Reading the interface of a minibinder against a DUF4404 protein

One residue from the end of the target chain, in a loop just past a helix, sits a glycine, which has no side chain and offers a partner only backbone. It marks one edge of a largely helical site on a DUF4404 domain-containing protein from Planctomycetota.

The target sequence: MKKTILLEKLEQLRAELAASSALDEGSHEQLQSLINDIERAVDAPPSEDEGILSGEVQDLVLKFETEHPQITSALNQVASALANLGI

The starting design, a 90-residue minibinder: SRHLQKNLDSIEKNLARLKEMLASGKASPQLIAEQKESLNAFLANNSRKAIAAGDIEMAKEALSLIEEMEKAGIADEELKEVKKEVEAAL

In silico complex, binder last:
């Protein structure tokens, strides 16, 4: 199921976040908040607010792309999984 | 709507960065492939949402971004089909 794939990619992002020693506290909190927001959106009825989350994932790809390739890869996989749900 | 504009702005920024990564030759091939995949899918979804909403201005912006991705060699086959859908709606 496509929701199962998204949840898998979120767990991979969570694992990369836990393994990262170089992230500042603000970035760590930002990624944790995103993961929580996406998990809540998966469990909620479809809404237009889902498009905001997809955009936030893409903005974070830009933020982490230069110095955090493993986090960026996990974010891109979350972005693709969201897109497969029509988000 | 407000999130459509924000998402298309985000696509524009990500496309510009992806072009820089391709031109530099320094980014890993796997990261480039993943960003291509996610960006193509994100633009396809937002283009279809613009059409469904009847938002002509966002549909025009989406078309411009699709054309930029085609020129850069980044557009996948699904995005090329979405382009036809956008053109038909305009």
């Amino acid at each position: 199921m496509k929701k199962t794939i998204l949840l898998e990619k979120l767990e991979q992002l969570r694992a990369e976040l836990a393994a990262s020693s170089a992230l500042d506290e603000g970035s760590h909190e930002q990624l944790q908040s995103l993961i929580n927001d996406i998990e809540r959106a998966v469990d909620a009825p479809p809404s237009e607010d889902e498009g905001i989350l997809s955009g936030e994932v893409q903005d974070l790809v830009l933020k982490f792309e230069t110095e955090h390739p493993q986090i960026t890869s996990a974010l891109n996989q979350v972005a693709s999984a969201l897109a497969n749900l029509g988000i | 709507s407000r999130h459509l504009q924000k998402n298309l702005d985000s696509i524009e920024k990500n496309l510009a960065r992806l072009k820089e990564m391709l031109a530099s030759g320094k980014a890993s091939p796997q990261l480039i492939a993943e960003q291509k995949e996610s960006l193509n899918a994100f633009l396809a979804n937002n283009s279809r949402k613009a059409i469904a909403a009847g938002d002509i201005e966002m549909a025009k912006e989406a078309l411009s971004l699709i054309e930029e991705m085609e020129k850069a060699g980044i557009a996948d086959e699904e995005l090329k089909e979405v382009k036809k859908e956008v053109e038909a709606a305009l």

The binder met the site with its first two helices, and each edit was made on the working design, the best so far. Nothing here was measured: every structure and every outcome was predicted.

We began with serine 10 to alanine, in the binder's first helix, where the serine hydrogen-bonded to the target's Asp59. The edit was expected to leave affinity intact. Alanine only grazed the target's Gly55, Gln58 and Asp59, so that bond seemed dispensable.

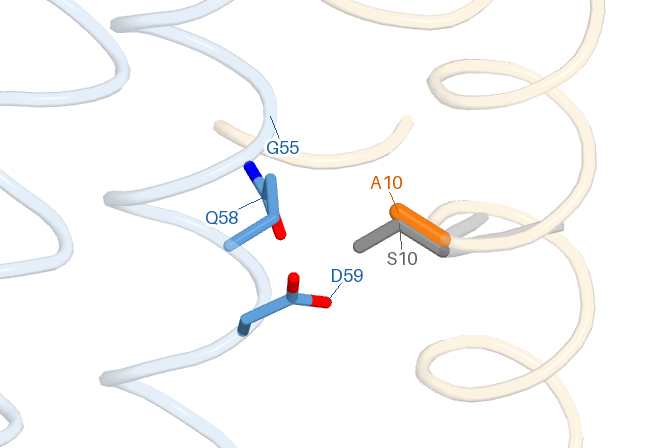
Serine 10 to alanine, with the old side chain gray, the new one orange and the target's Gly55, Gln58 and Asp59 blue. Each close-up shows one of several predicted models, with close polar atoms joined by dashes; the text follows the consensus of the predictions, so the two can differ.

One turn along came asparagine 14 to phenylalanine. The asparagine bonded to the backbone of the target's Gln58 and lay against Leu62. The predicted outcome was a large loss. The ring rested on the target's Gln58 and Val61, but could not replace the hydrogen bond, and its bulk probably disturbed neighboring contacts.

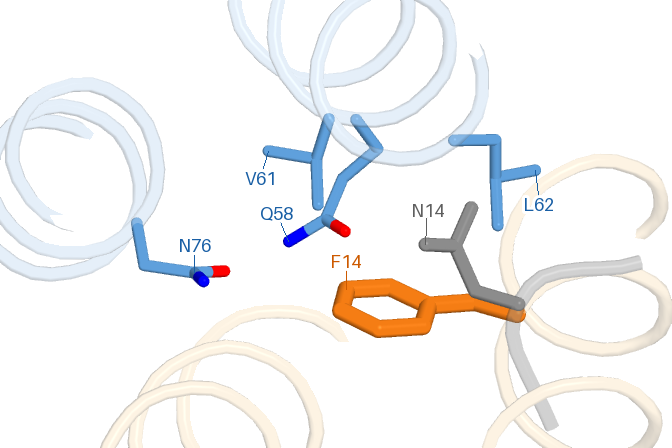
Asparagine 14 to phenylalanine, beside the target's Gln58, Val61 and Leu62.

In the second helix, phenylalanine 42 to asparagine replaced a ring lying on the target's Ser54, Gly55 and Gln58. Predicted binding rose, and this mutant became the working design. Asparagine hydrogen-bonded to the target's Ser54 and the backbone of Ala79, while the binder's Asn7 and Ser10 gained bonds to the backbone of target Gly55. Perhaps the smaller side chain let the first helix settle closer.

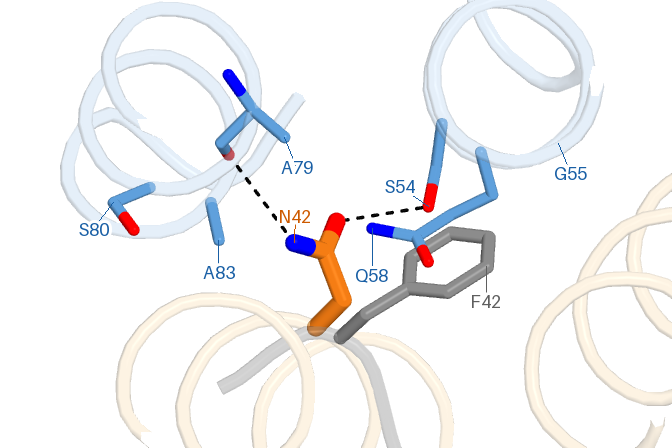
Phenylalanine 42 to asparagine, among the target's Ser54, Gly55, Gln58 and Ala79.

Arginine 17 to glutamine changed a first-helix residue that touched the target's Leu62 and formed a salt bridge with Glu65. Against the working design, the mutant ranked lower for predicted binding. Glutamine reached both residues but was neutral, which pointed to the missing charge.

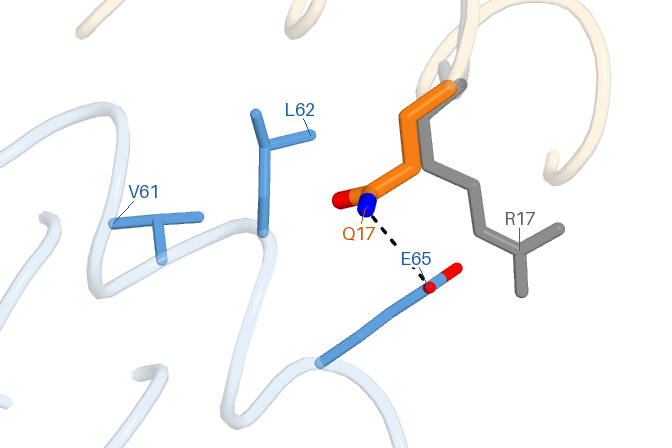
Arginine 17 to glutamine, near the target's Leu62 and Glu65.

Lysine 13 to proline altered another first-helix neighbor of the target's Leu62. It was expected to lower affinity sharply. Proline kept that contact, but the binder's Ser10 lost its hydrogen bonds and Asn14 left the leucine. Lacking a backbone amide hydrogen, proline probably distorted the helix.

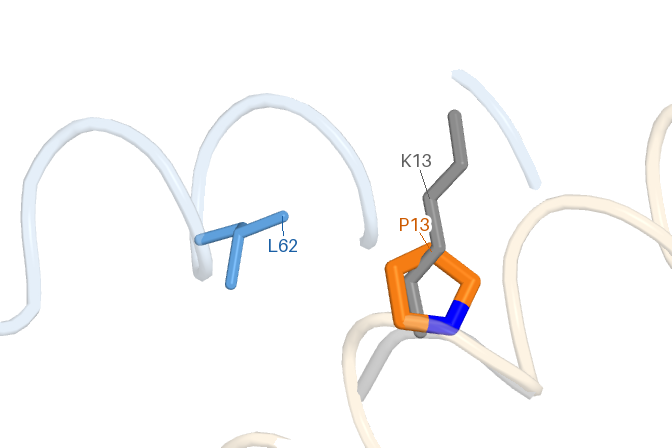
Lysine 13 to proline, against the target's Leu62.

With asparagine 45 to glutamate we returned to the second helix, where the asparagine touched the target's Ala83 and Gly86 and bonded to the backbone of Ile87. The computed result was a heavy loss. No reliable bound arrangement emerged. Glutamate cannot donate a hydrogen bond, and the carboxylate ending the target chain may have repelled it.

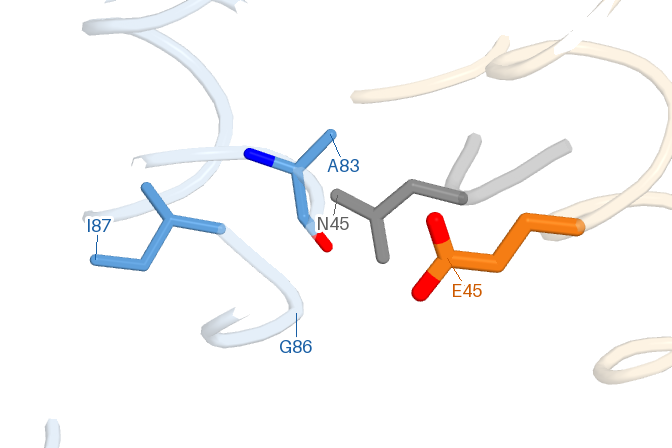
Asparagine 45 to glutamate, by the target's Ala83, Gly86 and Ile87.

Lysine 49 to tryptophan, a turn further on, replaced a hydrogen-bond partner of the backbone of target Gly86. Modelled binding dropped steeply. Again the binder could not be placed with confidence. A flexible, positive side chain plausibly suited the target's tail better than a rigid ring.

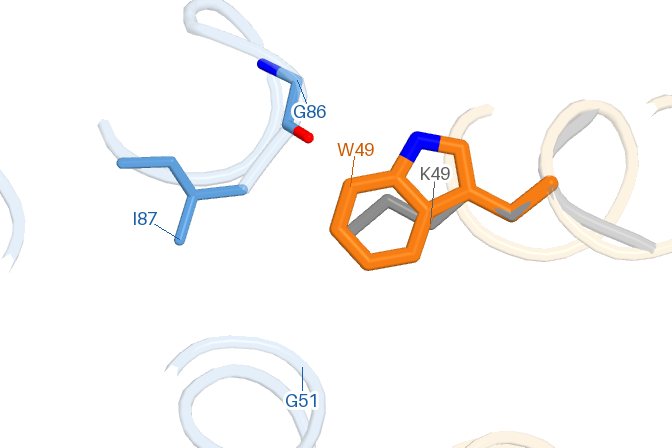
Lysine 49 to tryptophan, laid onto the earlier design's pose near the target's Gly86 and Ile87.

Arginine 17 to phenylalanine revisited the residue that met the target's Leu62 and Glu65. The mutant ranked far below the working design for predicted binding. The ring touched both, but the salt bridge was gone and the binder's Asn14 lost contacts with target Gln58. Bulk may have compounded the loss of charge.

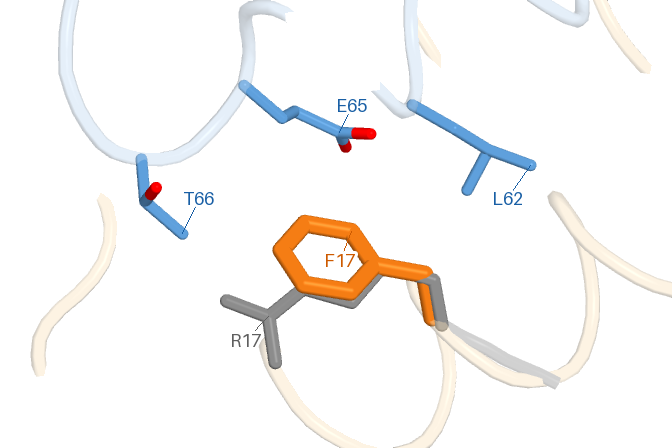
Arginine 17 to phenylalanine, beside the target's Leu62 and Glu65.

Glutamate 34 to tryptophan changed a second-helix residue hydrogen-bonded to the target's Ser73 and Gln77. It was expected to weaken affinity greatly. The complex had no dependable geometry, perhaps because tryptophan could not accept those bonds, perhaps because it was too large.

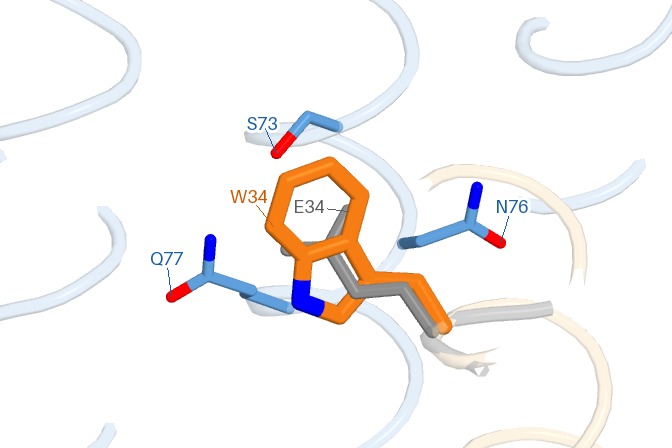
Glutamate 34 to tryptophan, near the target's Ser73, Asn76 and Gln77.

Early in the first helix came asparagine 7 to methionine. The asparagine touched the target's Ser54 and bonded to the backbones of Gly51 and Gly55. The predicted effect was a large loss. Methionine lay against the target's Gly51 and Ser54 without those bonds, suggesting that backbone exposed by glycines needed a polar partner.

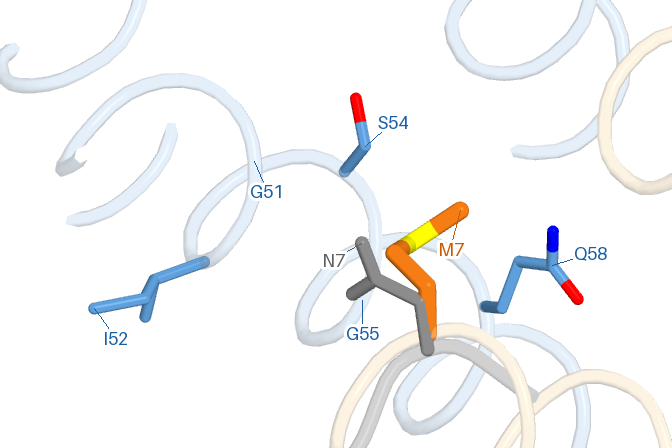
Asparagine 7 to methionine, by the target's Gly51, Ser54 and Gly55.

Alanine 41 to leucine enlarged a second-helix residue that only brushed the target's Ser80, Ala83 and Asn84. Computed binding stayed about level. Leucine settled on target Ser80, but the binder's Ser38 lost its backbone bond to that serine, so the changes may have cancelled.

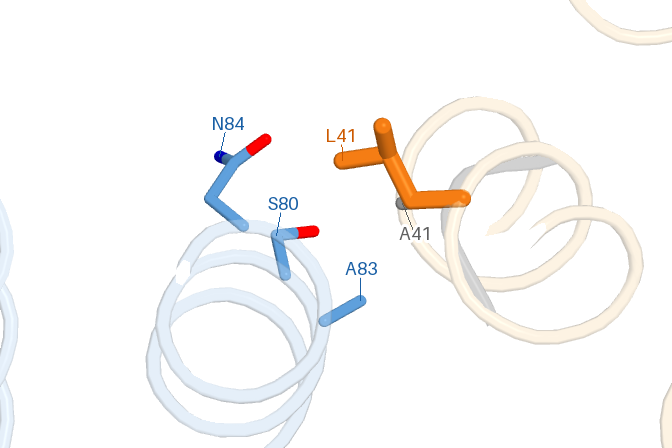
Alanine 41 to leucine, facing the target's Ser80, Ala83 and Asn84.

Methionine 21 to arginine changed a first-helix residue that scarcely reached the target's Glu65. The mutant ranked about equally with the working design for predicted binding. Arginine made a salt bridge to that glutamate, possibly adding little because the binder's Arg17 already supplied one.

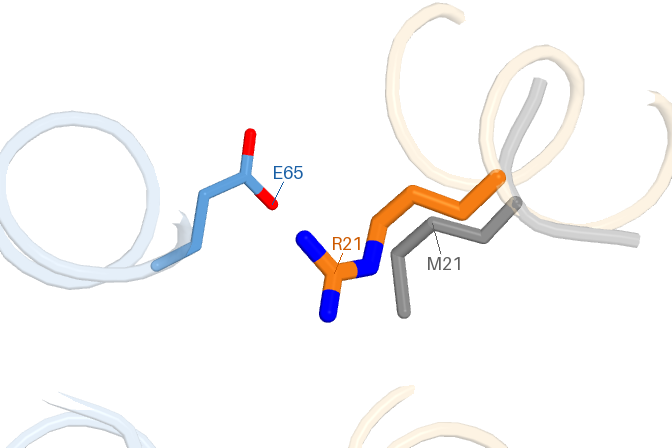
Methionine 21 to arginine, near the target's Glu65.

Glutamate 34 to methionine again replaced the partner of the target's Ser73 and Gln77. It was expected to lower affinity severely. No trustworthy placement was found. Since slender methionine fared like tryptophan, the missing carboxylate seemed a likelier cause than size.

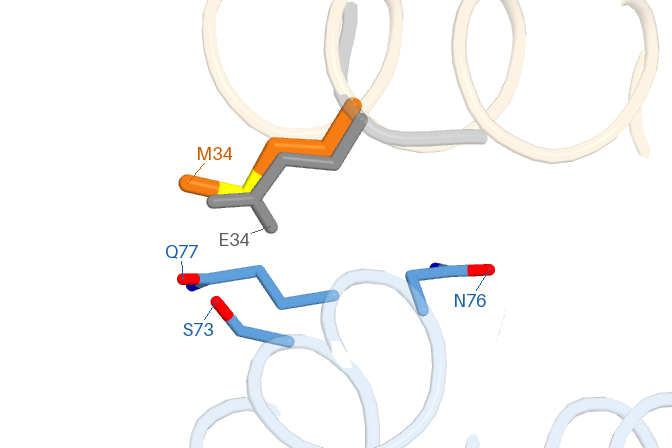
Glutamate 34 to methionine, laid onto the earlier design's pose by the target's Ser73, Asn76 and Gln77.

Next door, glutamine 35 to phenylalanine replaced a side chain hydrogen-bonded to the target's Asn76. The predicted outcome was an improvement, and this mutant became the working design, keeping Asn42. The ring lay against the target's Val61 and Glu65, and covering the nonpolar valine probably outweighed the lost bond. Other contacts shifted too, with the binder's Lys6 reaching target Ile52.

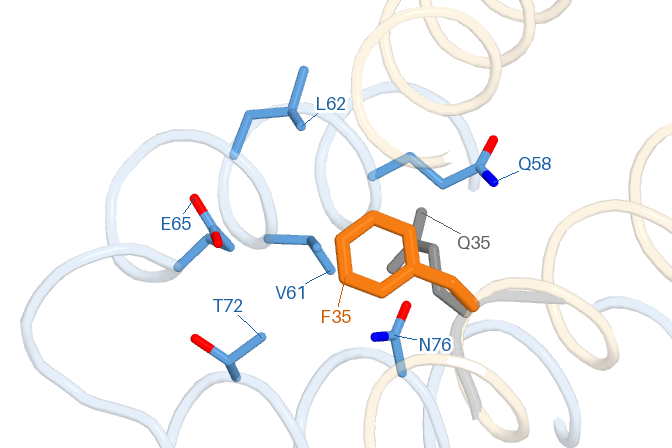
Glutamine 35 to phenylalanine, among the target's Val61, Glu65 and Asn76.

Serine 10 to alanine was tried again on this background, where the serine bonded to the target's Asp59 and the backbone of Gly55. Predicted binding held roughly steady. Alanine still touched the glycine, and the binder's Lys13 replaced Lys6 in a salt bridge to target Asp59. Once more the hydroxyl appeared optional.

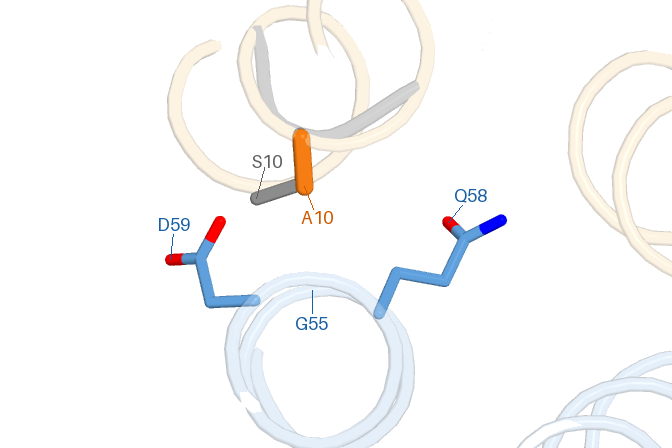
Serine 10 to alanine, beside the target's Gly55, Gln58 and Asp59.

Alanine 52 to arginine changed a second-helix residue with no lasting target contact. The mutant ranked about level with the working design for predicted binding. Arginine found no steady partner either. The binder's His3 and Lys6 lost some packing, for no evident reason and at no apparent cost.

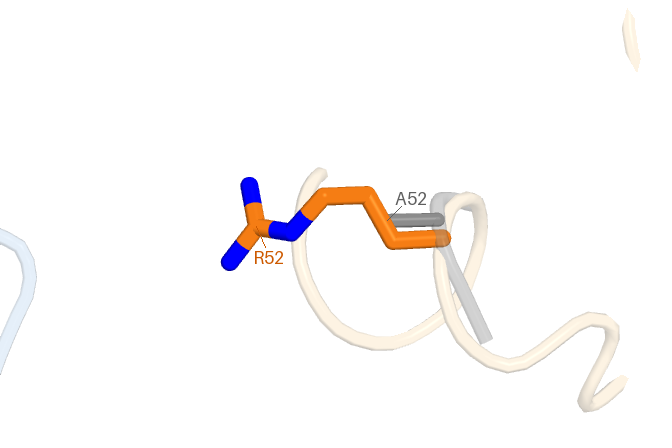
Arginine replacing alanine 52, with no target residue close enough to draw.

Arginine 17 to asparagine shortened the residue spanning the target's Leu62 and Glu65. It was expected to lower affinity. Asparagine kept only the leucine contact. Every replacement here had given up the salt bridge, the likeliest shared cause of the losses.

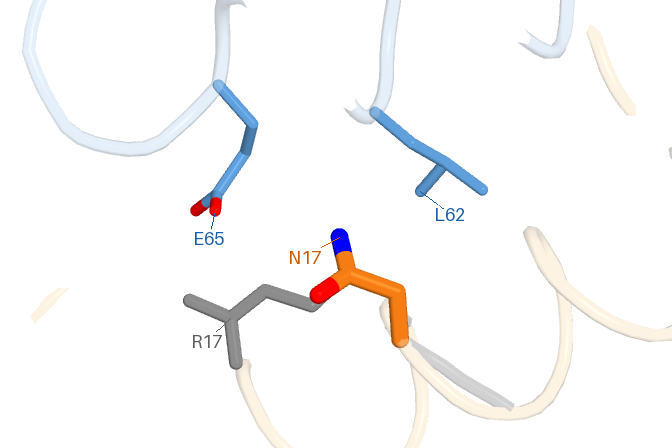
Arginine 17 to asparagine, near the target's Leu62 and Glu65.

The best design overall carried phenylalanine 42 to asparagine and glutamine 35 to phenylalanine. Its predicted binding was far better than the start's, and its interface was modelled with confidence.

Its sequence: SRHLQKNLDSIEKNLARLKEMLASGKASPQLIAEFKESLNANLANNSRKAIAAGDIEMAKEALSLIEEMEKAGIADEELKEVKKEVEAAL

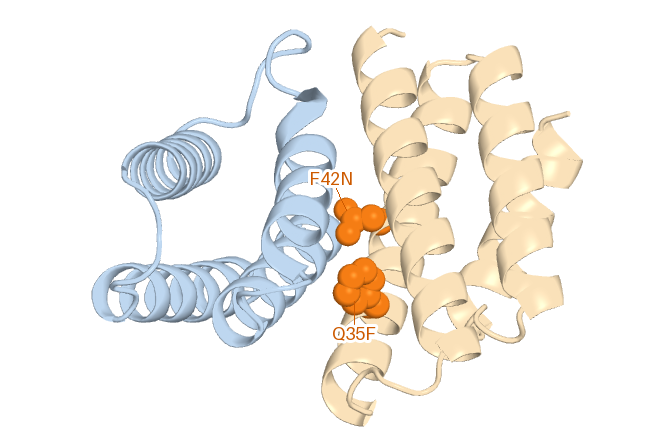
The whole final complex, target pale blue and binder pale orange, with side chains that differ from the start as orange spheres.

So what did this target want? The predictions favored polar side chains facing its backbone: binder Asn7 at Gly51 and Gly55, Asn14 at Gln58, Asn42 at Ala79, and Asn45 and Lys49 at the tail. They also favored a positive charge at binder position 17 for target Glu65, a carboxylate at 34 near target Ser73, and an aromatic ring at 35 over target Val61. Binder positions 10, 21, 41 and 52 tolerated the edits tried.

The predictions argued against proline within the first helix, a negative charge at binder position 45, a neutral residue at 17, and large hydrophobic side chains at 7, 14, 34, 42 or 49. They favored a ring where the target offered a nonpolar patch, and hydrogen bonds where it offered backbone.